# Myosin heavy chain and a helical minibinder: variants at the interface

The binder lies against two helical stretches of a skeletal muscle-like myosin heavy chain from Clupeocephala. The first stretch, roughly Glu48 to Ala84, offers a greasy strip of Leu59, Met62, Met66, Val70, Leu73 and Leu77. The second, Lys89 to Met113, adds Leu92, Leu95, Val99, Phe106, Tyr109, Trp112 and Met113. Acidic residues line this surface, among them Glu52, Glu60, Asp78, Glu81, Glu96 and Glu103, with the basic Lys63 and Lys89 among them. Structures and binding effects here are all computed; none has been measured in a laboratory.

Target sequence: MILINTKKKLEADLLQVQGEVDDTVQEARNAEEKAKKAITDAAMMAEELKKEQDTSAHLERMKKNMEVTVKDLQHRLDEAESLAMKGGKKQLQKLESRVYELESMFFLYGVWMAVD

The binder is a 71-residue minibinder. Its first helix supplies nearly all the contacts, with methionines, leucines and isoleucines facing the greasy strip and charged residues meeting the target's charges. The second helix adds Ile65 and Arg69, which reach Leu77, Asp78 or Glu81 in the models. This is the first parent sequence.

Starting binder sequence: PPPPSPGGGSPEDRKMRREMRQMFMKMRRMLRLLKKIIAIAKKMLNGDDDDDEIAEEIEELAEEIAELRAA

Structure prediction before any mutation:
Amino acid sequence: MILINTKKKLEADLLQVQGEVDDTVQEARNAEEKAKKAITDAAMMAEELKKEQDTSAHLERMKKNMEVTVKDLQHRLDEAESLAMKGGKKQLQKLESRVYELESMFFLYGVWMAVD
Amino acid sequence: PPPPSPGGGSPEDRKMRREMRQMFMKMRRMLRLLKKIIAIAKKMLNGDDDDDEIAEEIEELAEEIAELRAA
Repeated sequence: MILINTKKKLEADLLQVQGEVDDTVQEARNAEEKAKKAITDAAMMAEELKKEQDTSAHLERMKKNMEVTVKDLQHRLDEAESLAMKGGKKQLQKLESRVYELESMFFLYGVWMAVD
Repeated sequence: PPPPSPGGGSPEDRKMRREMRQMFMKMRRMLRLLKKIIAIAKKMLNGDDDDDEIAEEIEELAEEIAELRAA
């Protein structure tokens, strides 16, 4: 009688411990899936941040180049006005060559702004 | 945090893109004017056109340049 009751209690305790183990295993699996998702999400965020940083750096470089080009254009306009008063075949040819270079730069700016 | 902006990221990037578009349009007008001045100077050197017509073109161009510099 007493041994039968002790056996039944040990069997009940074993079932409870098994249930606690099963719950702990499931909690570990759930935590592992959350960690896996968090790592994936962090990697995606890091990639997006780098992409934004690269874009901002490229914009800044392009803006600086355009500012230099504006100053060059202002200088060439002043030069052209002076040449219109005096003339000069050699100086006109030099100015025309500079215009071809500026057109090439301007085309690249236009392509970049359309893609961007 | 604000939602991501379509077409360019941060508010600072959007402002910079607007400033760059404005600069591009000014550059386009400046380049166009420069080409017109060169064309007039070539006409004067070659003697191909009427001097009165060239003078009128120069006057019109000077007005366009003044408008550009005032803007």

## Phe24 to Trp

The change is at position 24 in the first helix, where the binder's Phe24 sits among the target's Phe106, Tyr109, Gly110 and Met113.

Our model estimated that Phe24 to Trp boosted binding, and by a large margin. Trp24 keeps all four of those contacts and adds a hydrogen bond from its side chain to the backbone of Phe106. A plausible reason is that tryptophan stays aromatic while bringing a polar NH that phenylalanine lacks. Trp24 is carried forward into the parent sequence.

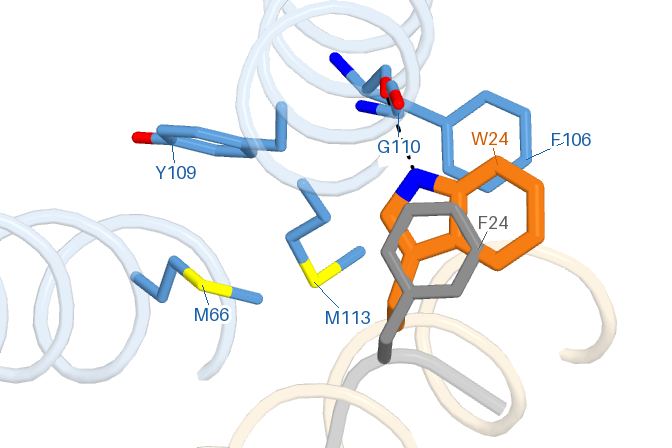
Phe24 to Trp, with the old side chain in gray, the new one in orange and the target's Met66, Phe106, Tyr109, Gly110 and Met113 in blue. The close-ups each come from a single predicted structure, whose polar contacts are dashed; the description keeps to bonds found in a majority of the models.

## Arg28 to Gln

Arg28 lies one helical turn after Trp24 and rests against the target's Phe106. The change swaps its long, positively charged side chain for a shorter, neutral, polar one.

Here's my read on Arg28 to Gln: probably a loss in affinity, and a large one. Gln28 has no reliably modelled position, so the contact with Phe106 can't be counted on. The likely reason is that glutamine lacks the length and charge of arginine. The parent sequence keeps Arg28.

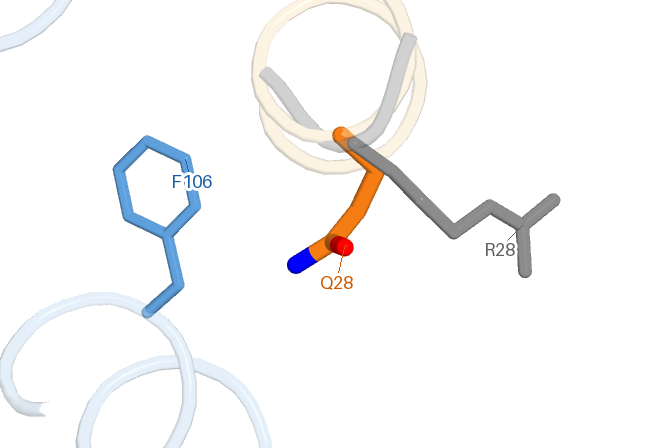
Arg28 to Gln, drawn with the target's Phe106.

## Arg28 to Val

The same position now receives a short, greasy side chain in place of the arginine that touches Phe106.

Arg28 to Val is predicted to weaken binding to the target severely. Val28 only grazes Phe106, and Trp24 loses its packing on that same residue. Valine is hydrophobic where glutamine is polar, yet both fare badly; what they share is the loss of arginine's reach and positive charge, which probably matters here. Arg28 stays.

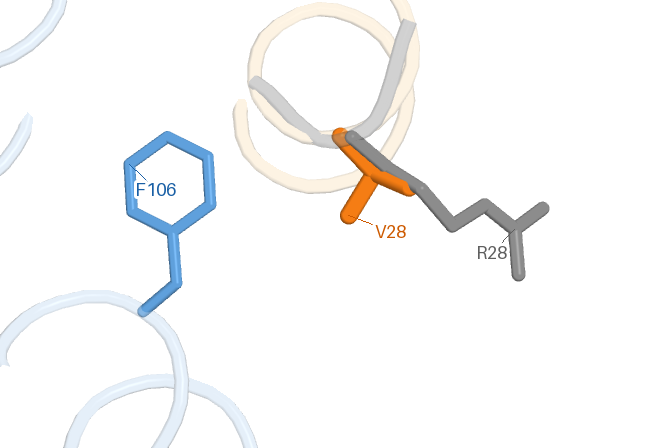
Arg28 to Val, drawn with the target's Phe106.

## Trp24 to His with Leu34 to Asp

This variant makes two changes in the first helix. Trp24 packs on Phe106, Tyr109, Gly110 and Met113 and bonds to the backbone of Phe106. Leu34 packs on the target's Arg76, Leu77 and Val99.

Adding Trp24 to His and Leu34 to Asp to the binder should make binding much weaker, by the model's estimate. Neither new side chain settles into a dependable position, so both sets of contacts are in doubt. Smaller, more polar histidine and charged aspartate both seem poor matches for greasy surroundings, but the pair can't show how much each contributes. Both changes are dropped.

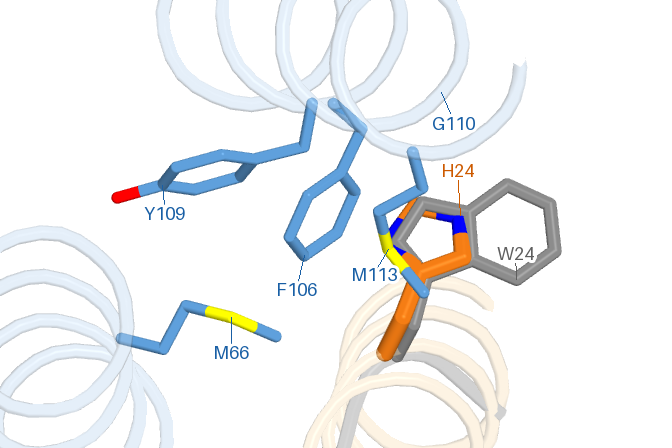
Trp24 to His, drawn with the target's Met66, Phe106, Tyr109, Gly110 and Met113.

## Pro4 to Arg with Met16 to Arg

Two arginines go in together. Pro4, in the flexible N-terminal loop, has only a marginal contact with the target's Glu52. Met16, near the start of the first helix, packs on Leu59, Glu60 and Lys63.

From what the model says, this pair likely has no real effect on binding. Arg4 packs on Glu52 and forms a salt bridge with it, while Arg16 gives up its predecessor's packing for a salt bridge with Glu60. New charge pairing may be offset by lost greasy contact, though the two changes are not separated. The parent sequence keeps Pro4 and Met16.

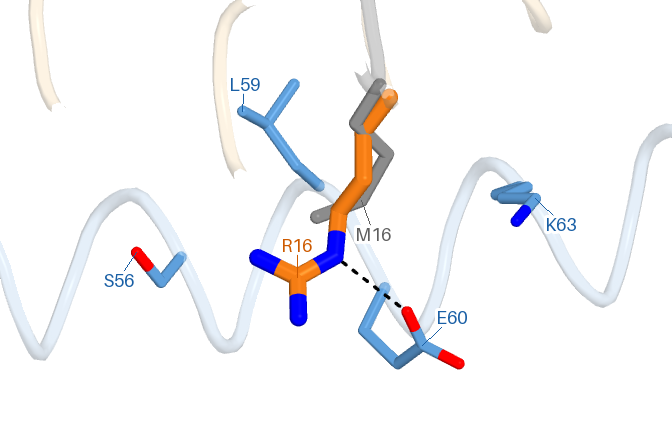
Met16 to Arg, drawn with the target's Ser56, Leu59, Glu60 and Lys63.

## Lys42 to Leu

Lys42, toward the end of the first helix, forms a salt bridge with the target's Glu96. Leucine can't do that, but it can pack.

Our model estimated that Lys42 to Leu did not meaningfully change binding. Leu42 packs on the target's Leu92, while the binder's Ile38 loses its contacts with Leu92 and Val99. One kind of contact appears to be traded for another at little net cost. Lys42 remains in the parent sequence.

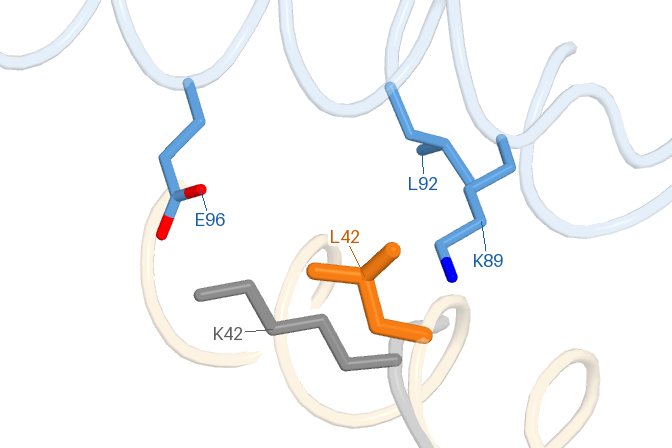
Lys42 to Leu, drawn with the target's Lys89, Leu92 and Glu96.

## Ile38 to Lys with Ile58 to Ser

Ile38 packs on the target's Leu92, Leu95, Glu96 and Val99. Ile58, in the second helix, has no lasting contact with the target. The changes replace both greasy side chains with polar ones, the first of them charged.

Here's my read on Ile38 to Lys with Ile58 to Ser: probably a large loss in affinity. Lys38 has no trustworthy position in the model, leaving its former contacts unsupported. A positive charge is likely a poor fit beside Leu92, Leu95 and Val99, but a share of the loss could come from Ser58. Both isoleucines stay.

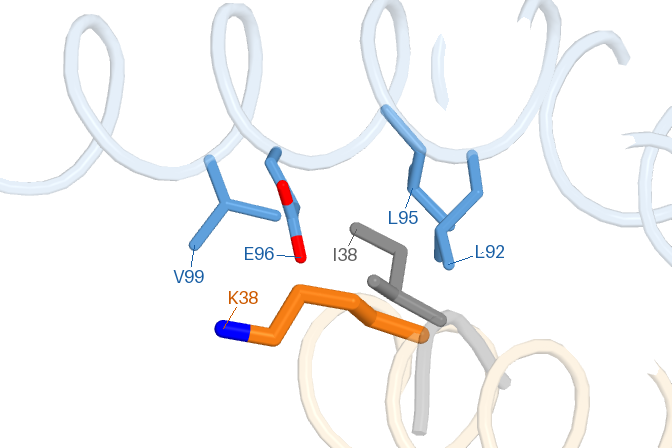
Ile38 to Lys, drawn with the target's Leu92, Leu95, Glu96 and Val99.

## Asp13 to Gln with Leu31 to Ala

Asp13 opens the first helix, with a hydrogen bond to the target's Ser56 and packing on Ser56 and Leu59. Leu31, at the helix's middle, packs on Leu73, Leu102, Glu103 and Phe106.

Asp13 to Gln with Leu31 to Ala is predicted to weaken binding to the target by a wide margin. Gln13 keeps the bond to Ser56 and adds one to the backbone of Glu52. Ala31 retains only Phe106. The shrunken side chain at 31 is the more obvious deficit, but this variant alone can't assign the blame. Neither change is kept.

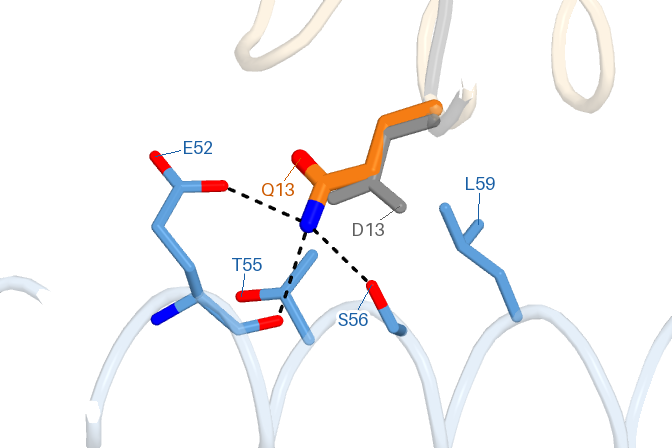
Asp13 to Gln, drawn with the target's Glu52, Thr55, Ser56 and Leu59.

## Leu31 to Trp

Position 31 now goes the other way in size, from leucine, with the same four contacts, to a large aromatic side chain.

Adding Leu31 to Trp to the binder should make binding far weaker, according to the prediction. Trp31 still packs on Leu102, Glu103 and Phe106 and gains a hydrogen bond to the backbone of Val99. It loses Leu73, however, and the nearby Lys35 loses its salt bridge with Glu103. The extra bulk may disturb its surroundings more than the new bond repays. Leu31 stays.

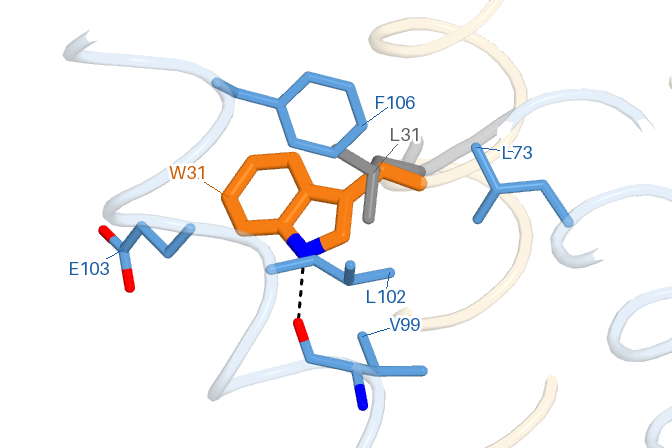
Leu31 to Trp, drawn with the target's Leu73, Val99, Leu102, Glu103 and Phe106.

## Leu34 to Phe with Ile37 to Arg

Leu34 packs on the target's Arg76, Leu77 and Val99, and Ile37 packs on Ala80. The pair of changes puts an aromatic ring at 34 and a long positive charge at 37.

From what the model says, this pair likely diminishes binding greatly. Neither Phe34 nor Arg37 adopts a position the model is sure of. Phenylalanine's size and arginine's charge are both possible causes, and nothing here separates them. The parent sequence is unchanged.

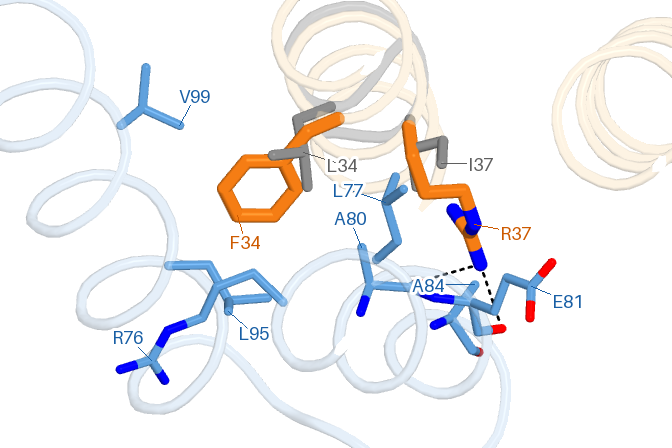
Leu34 to Phe and Ile37 to Arg, drawn with the target's Arg76, Leu77, Ala80, Glu81, Ala84, Leu95 and Val99.

## Leu34 to Ile with Leu45 to Glu

Leu34 has the contacts just described. Leu45, near the end of the first helix, packs on the target's Lys89. One change keeps a greasy side chain and alters its branching; the other introduces a negative charge.

Our model estimated that Leu34 to Ile with Leu45 to Glu boosted binding, a clear gain though smaller than that of Trp24. Ile34 holds the same three contacts, and Glu45 only skims Gly88 and Lys89. Elsewhere, Trp24 picks up Met66 and Ile37 picks up Glu81, while Leu31 loses Leu102 and Ile38 loses Val99. The contacts don't clearly explain the gain, nor which change brings it. Both are carried forward.

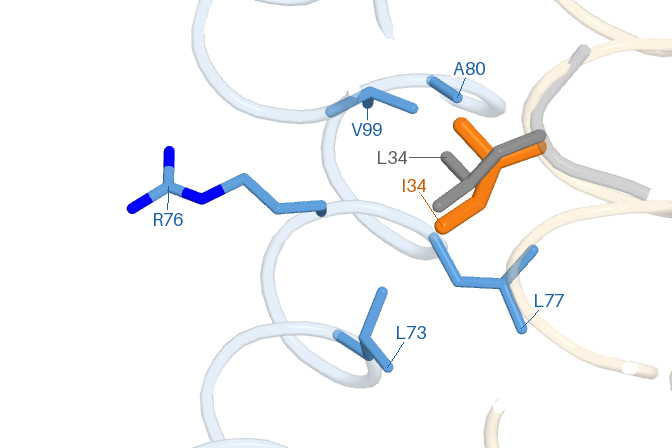
Leu34 to Ile, drawn with the target's Leu73, Arg76, Leu77, Ala80 and Val99.

## Pro4 to Gly with Asp13 to Gln

Pro4 has a marginal contact with the target's Glu48, and Asp13 again bonds to Ser56 and packs on Ser56 and Leu59.

Here's my read on Pro4 to Gly with Asp13 to Gln: probably no real difference in affinity. Gly4 has no lasting contact. Gln13 packs on Leu59 and hydrogen-bonds to Ser56, Glu52 and the backbone of Glu52. The extra bonds bring no predicted benefit, perhaps because they sit at the interface's edge. The parent sequence keeps Pro4 and Asp13.

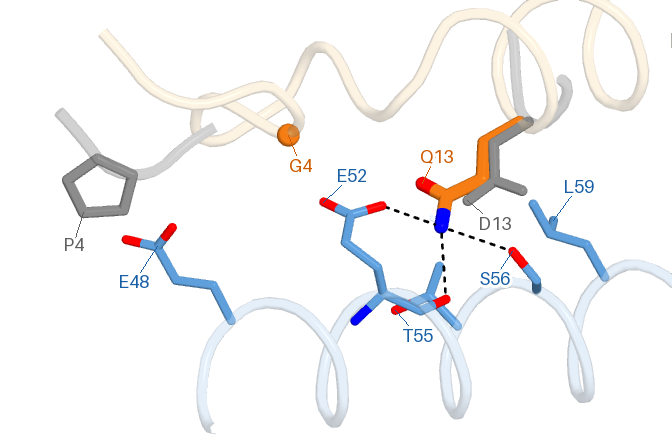
Pro4 to Gly and Asp13 to Gln, drawn with the target's Glu48, Glu52, Thr55, Ser56 and Leu59.

## Asp13 to Gln

Here the change at 13 stands alone, replacing the same aspartate and its contacts with Ser56 and Leu59.

Asp13 to Gln is predicted to leave binding to the target essentially unchanged. Gln13 bonds to Ser56 and the backbone of Glu52 and packs on Thr55 and Leu59. Either polar side chain seems to serve. This also makes Leu31 to Ala the likelier source of the earlier paired loss, with the caution that the parent sequence has since changed. Asp13 stays.

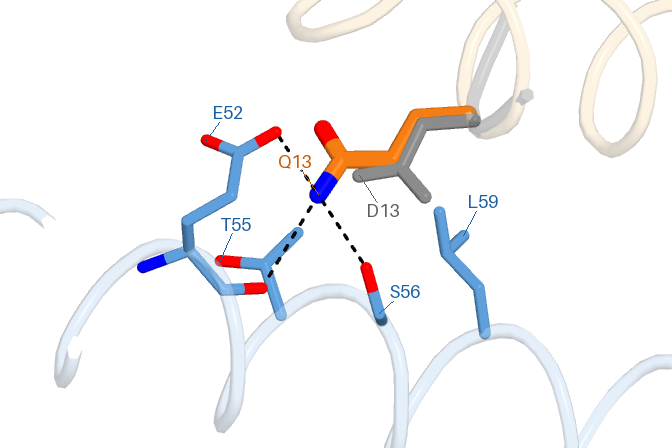
Asp13 to Gln, drawn with the target's Glu52, Thr55, Ser56 and Leu59.

## Met23 to Leu with Leu31 to Ile

Met23 packs on the target's Met66, Glu67 and Val70; Leu31 packs on Leu73, Glu103 and Phe106. Both changes exchange one greasy side chain for another.

Adding Met23 to Leu and Leu31 to Ile to the binder should make binding no different, as modelled. Both new residues keep their predecessors' contacts, though the binder's Met30 loses Val70. Similar size and greasiness probably account for the tolerance. Neither change is adopted.

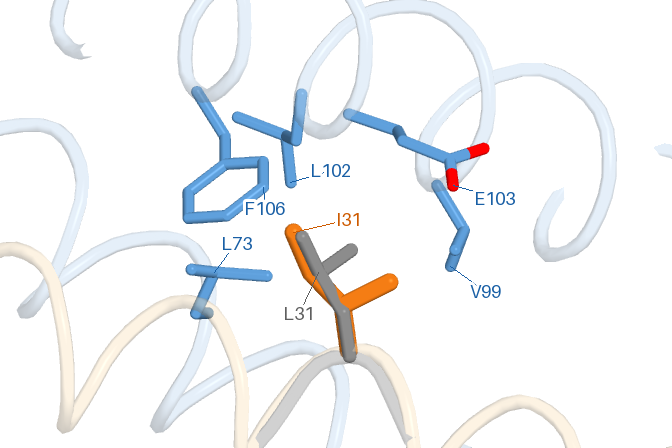
Leu31 to Ile, drawn with the target's Leu73, Val99, Leu102, Glu103 and Phe106.

## Leu31 to Ile

The change at 31 is now made by itself, starting from the same contacts with Leu73, Glu103 and Phe106.

From what the model says, Leu31 to Ile likely has no effect on binding. Ile31 touches the same three residues, and the only loss is Ala41's packing on the target's Ala84. A similar-sized hydrophobic side chain appears to be enough. Leu31 stays.

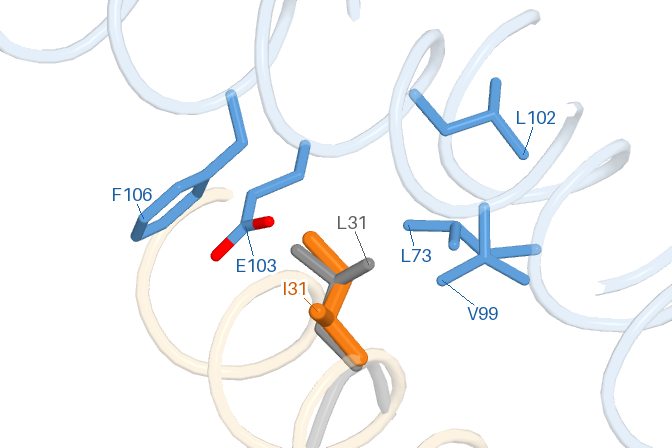
Leu31 to Ile, drawn with the target's Leu73, Val99, Leu102, Glu103 and Phe106.

## Lys42 to Leu, revisited

Lys42 still pairs with the target's Glu96, but the parent sequence now carries Ile34 and Glu45 nearby.

Our model estimated that Lys42 to Leu again did not change binding to any real degree. Leu42 packs on Leu92, Ile34 gains Leu73, and Ile38 loses Leu92. As before, packing seems to stand in for the salt bridge without improving on it. Lys42 stays.

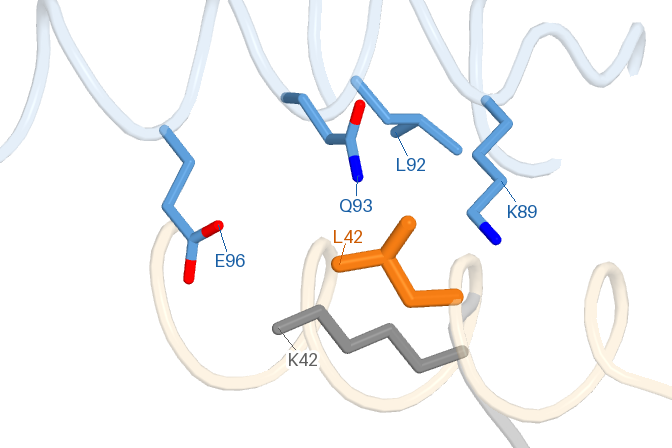
Lys42 to Leu, drawn with the target's Lys89, Leu92, Gln93 and Glu96.

## Arg32 to Met

Arg32 is in the first helix but has no lasting contact with the target. The change removes its charge.

Here's my read on Arg32 to Met: probably no real difference in affinity. Met32 makes no lasting contact either, which fits a position that plays little direct part in the interface. Arg32 stays.

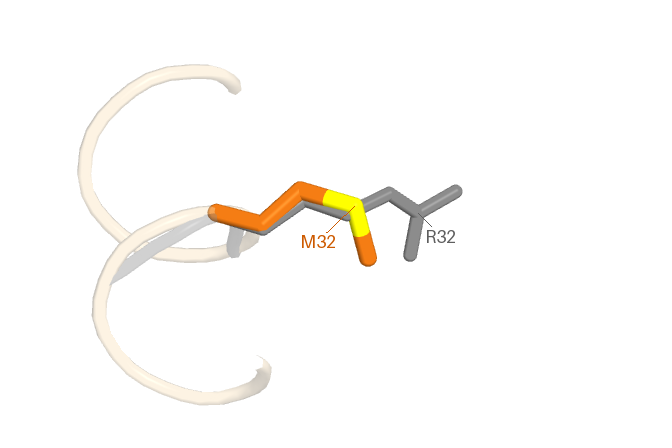
Arg32 to Met, with no target residue close enough to be drawn.

## The final sequence

The best predicted binder carries three changes from the start: Phe24 to Trp, Leu34 to Ile and Leu45 to Glu. It is expected to bind far better than the starting design.

Final binder sequence: PPPPSPGGGSPEDRKMRREMRQMWMKMRRMLRLIKKIIAIAKKMENGDDDDDEIAEEIEELAEEIAELRAA

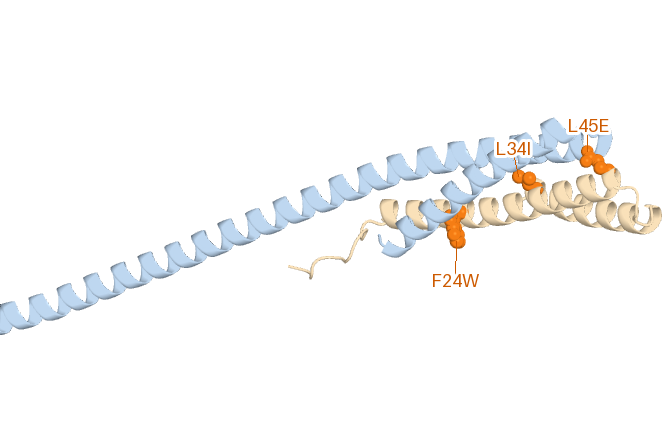
The whole final complex, with the target in pale blue, the binder in pale orange and the side chains that differ from the start as orange spheres.

## What this target wants from a binder

The predictions favor a helix with a continuous greasy face. At position 24, beside Phe106, Tyr109 and Met113, they favor tryptophan, the clearest single gain. At 31, leucine and isoleucine serve equally; tryptophan is too costly, and alanine is probably too small. At 34, isoleucine or leucine suits Arg76, Leu77 and Val99, while aspartate and phenylalanine appear only in failing pairs. Isoleucine looks sensible at 37 and 38, since a charge at either place coincides with a large loss, though never in isolation. Met20, Met27 and Met30 also cover the greasy strip, but are untested.

Around that face, Arg28 is worth keeping, as both replacements fail badly. Positions 13 and 42 are more forgiving: aspartate or glutamine works at the first, lysine or leucine at the second. Arg17, Glu19, Lys35 and Arg69 form salt bridges with the target that fit its charges, though none is tested directly. Glu45 is acceptable alongside Ile34, its own contribution unknown. Above all, the predictions advise against placing polar or charged side chains in the greasy center, and against assuming that an added hydrogen bond makes up for disturbed packing.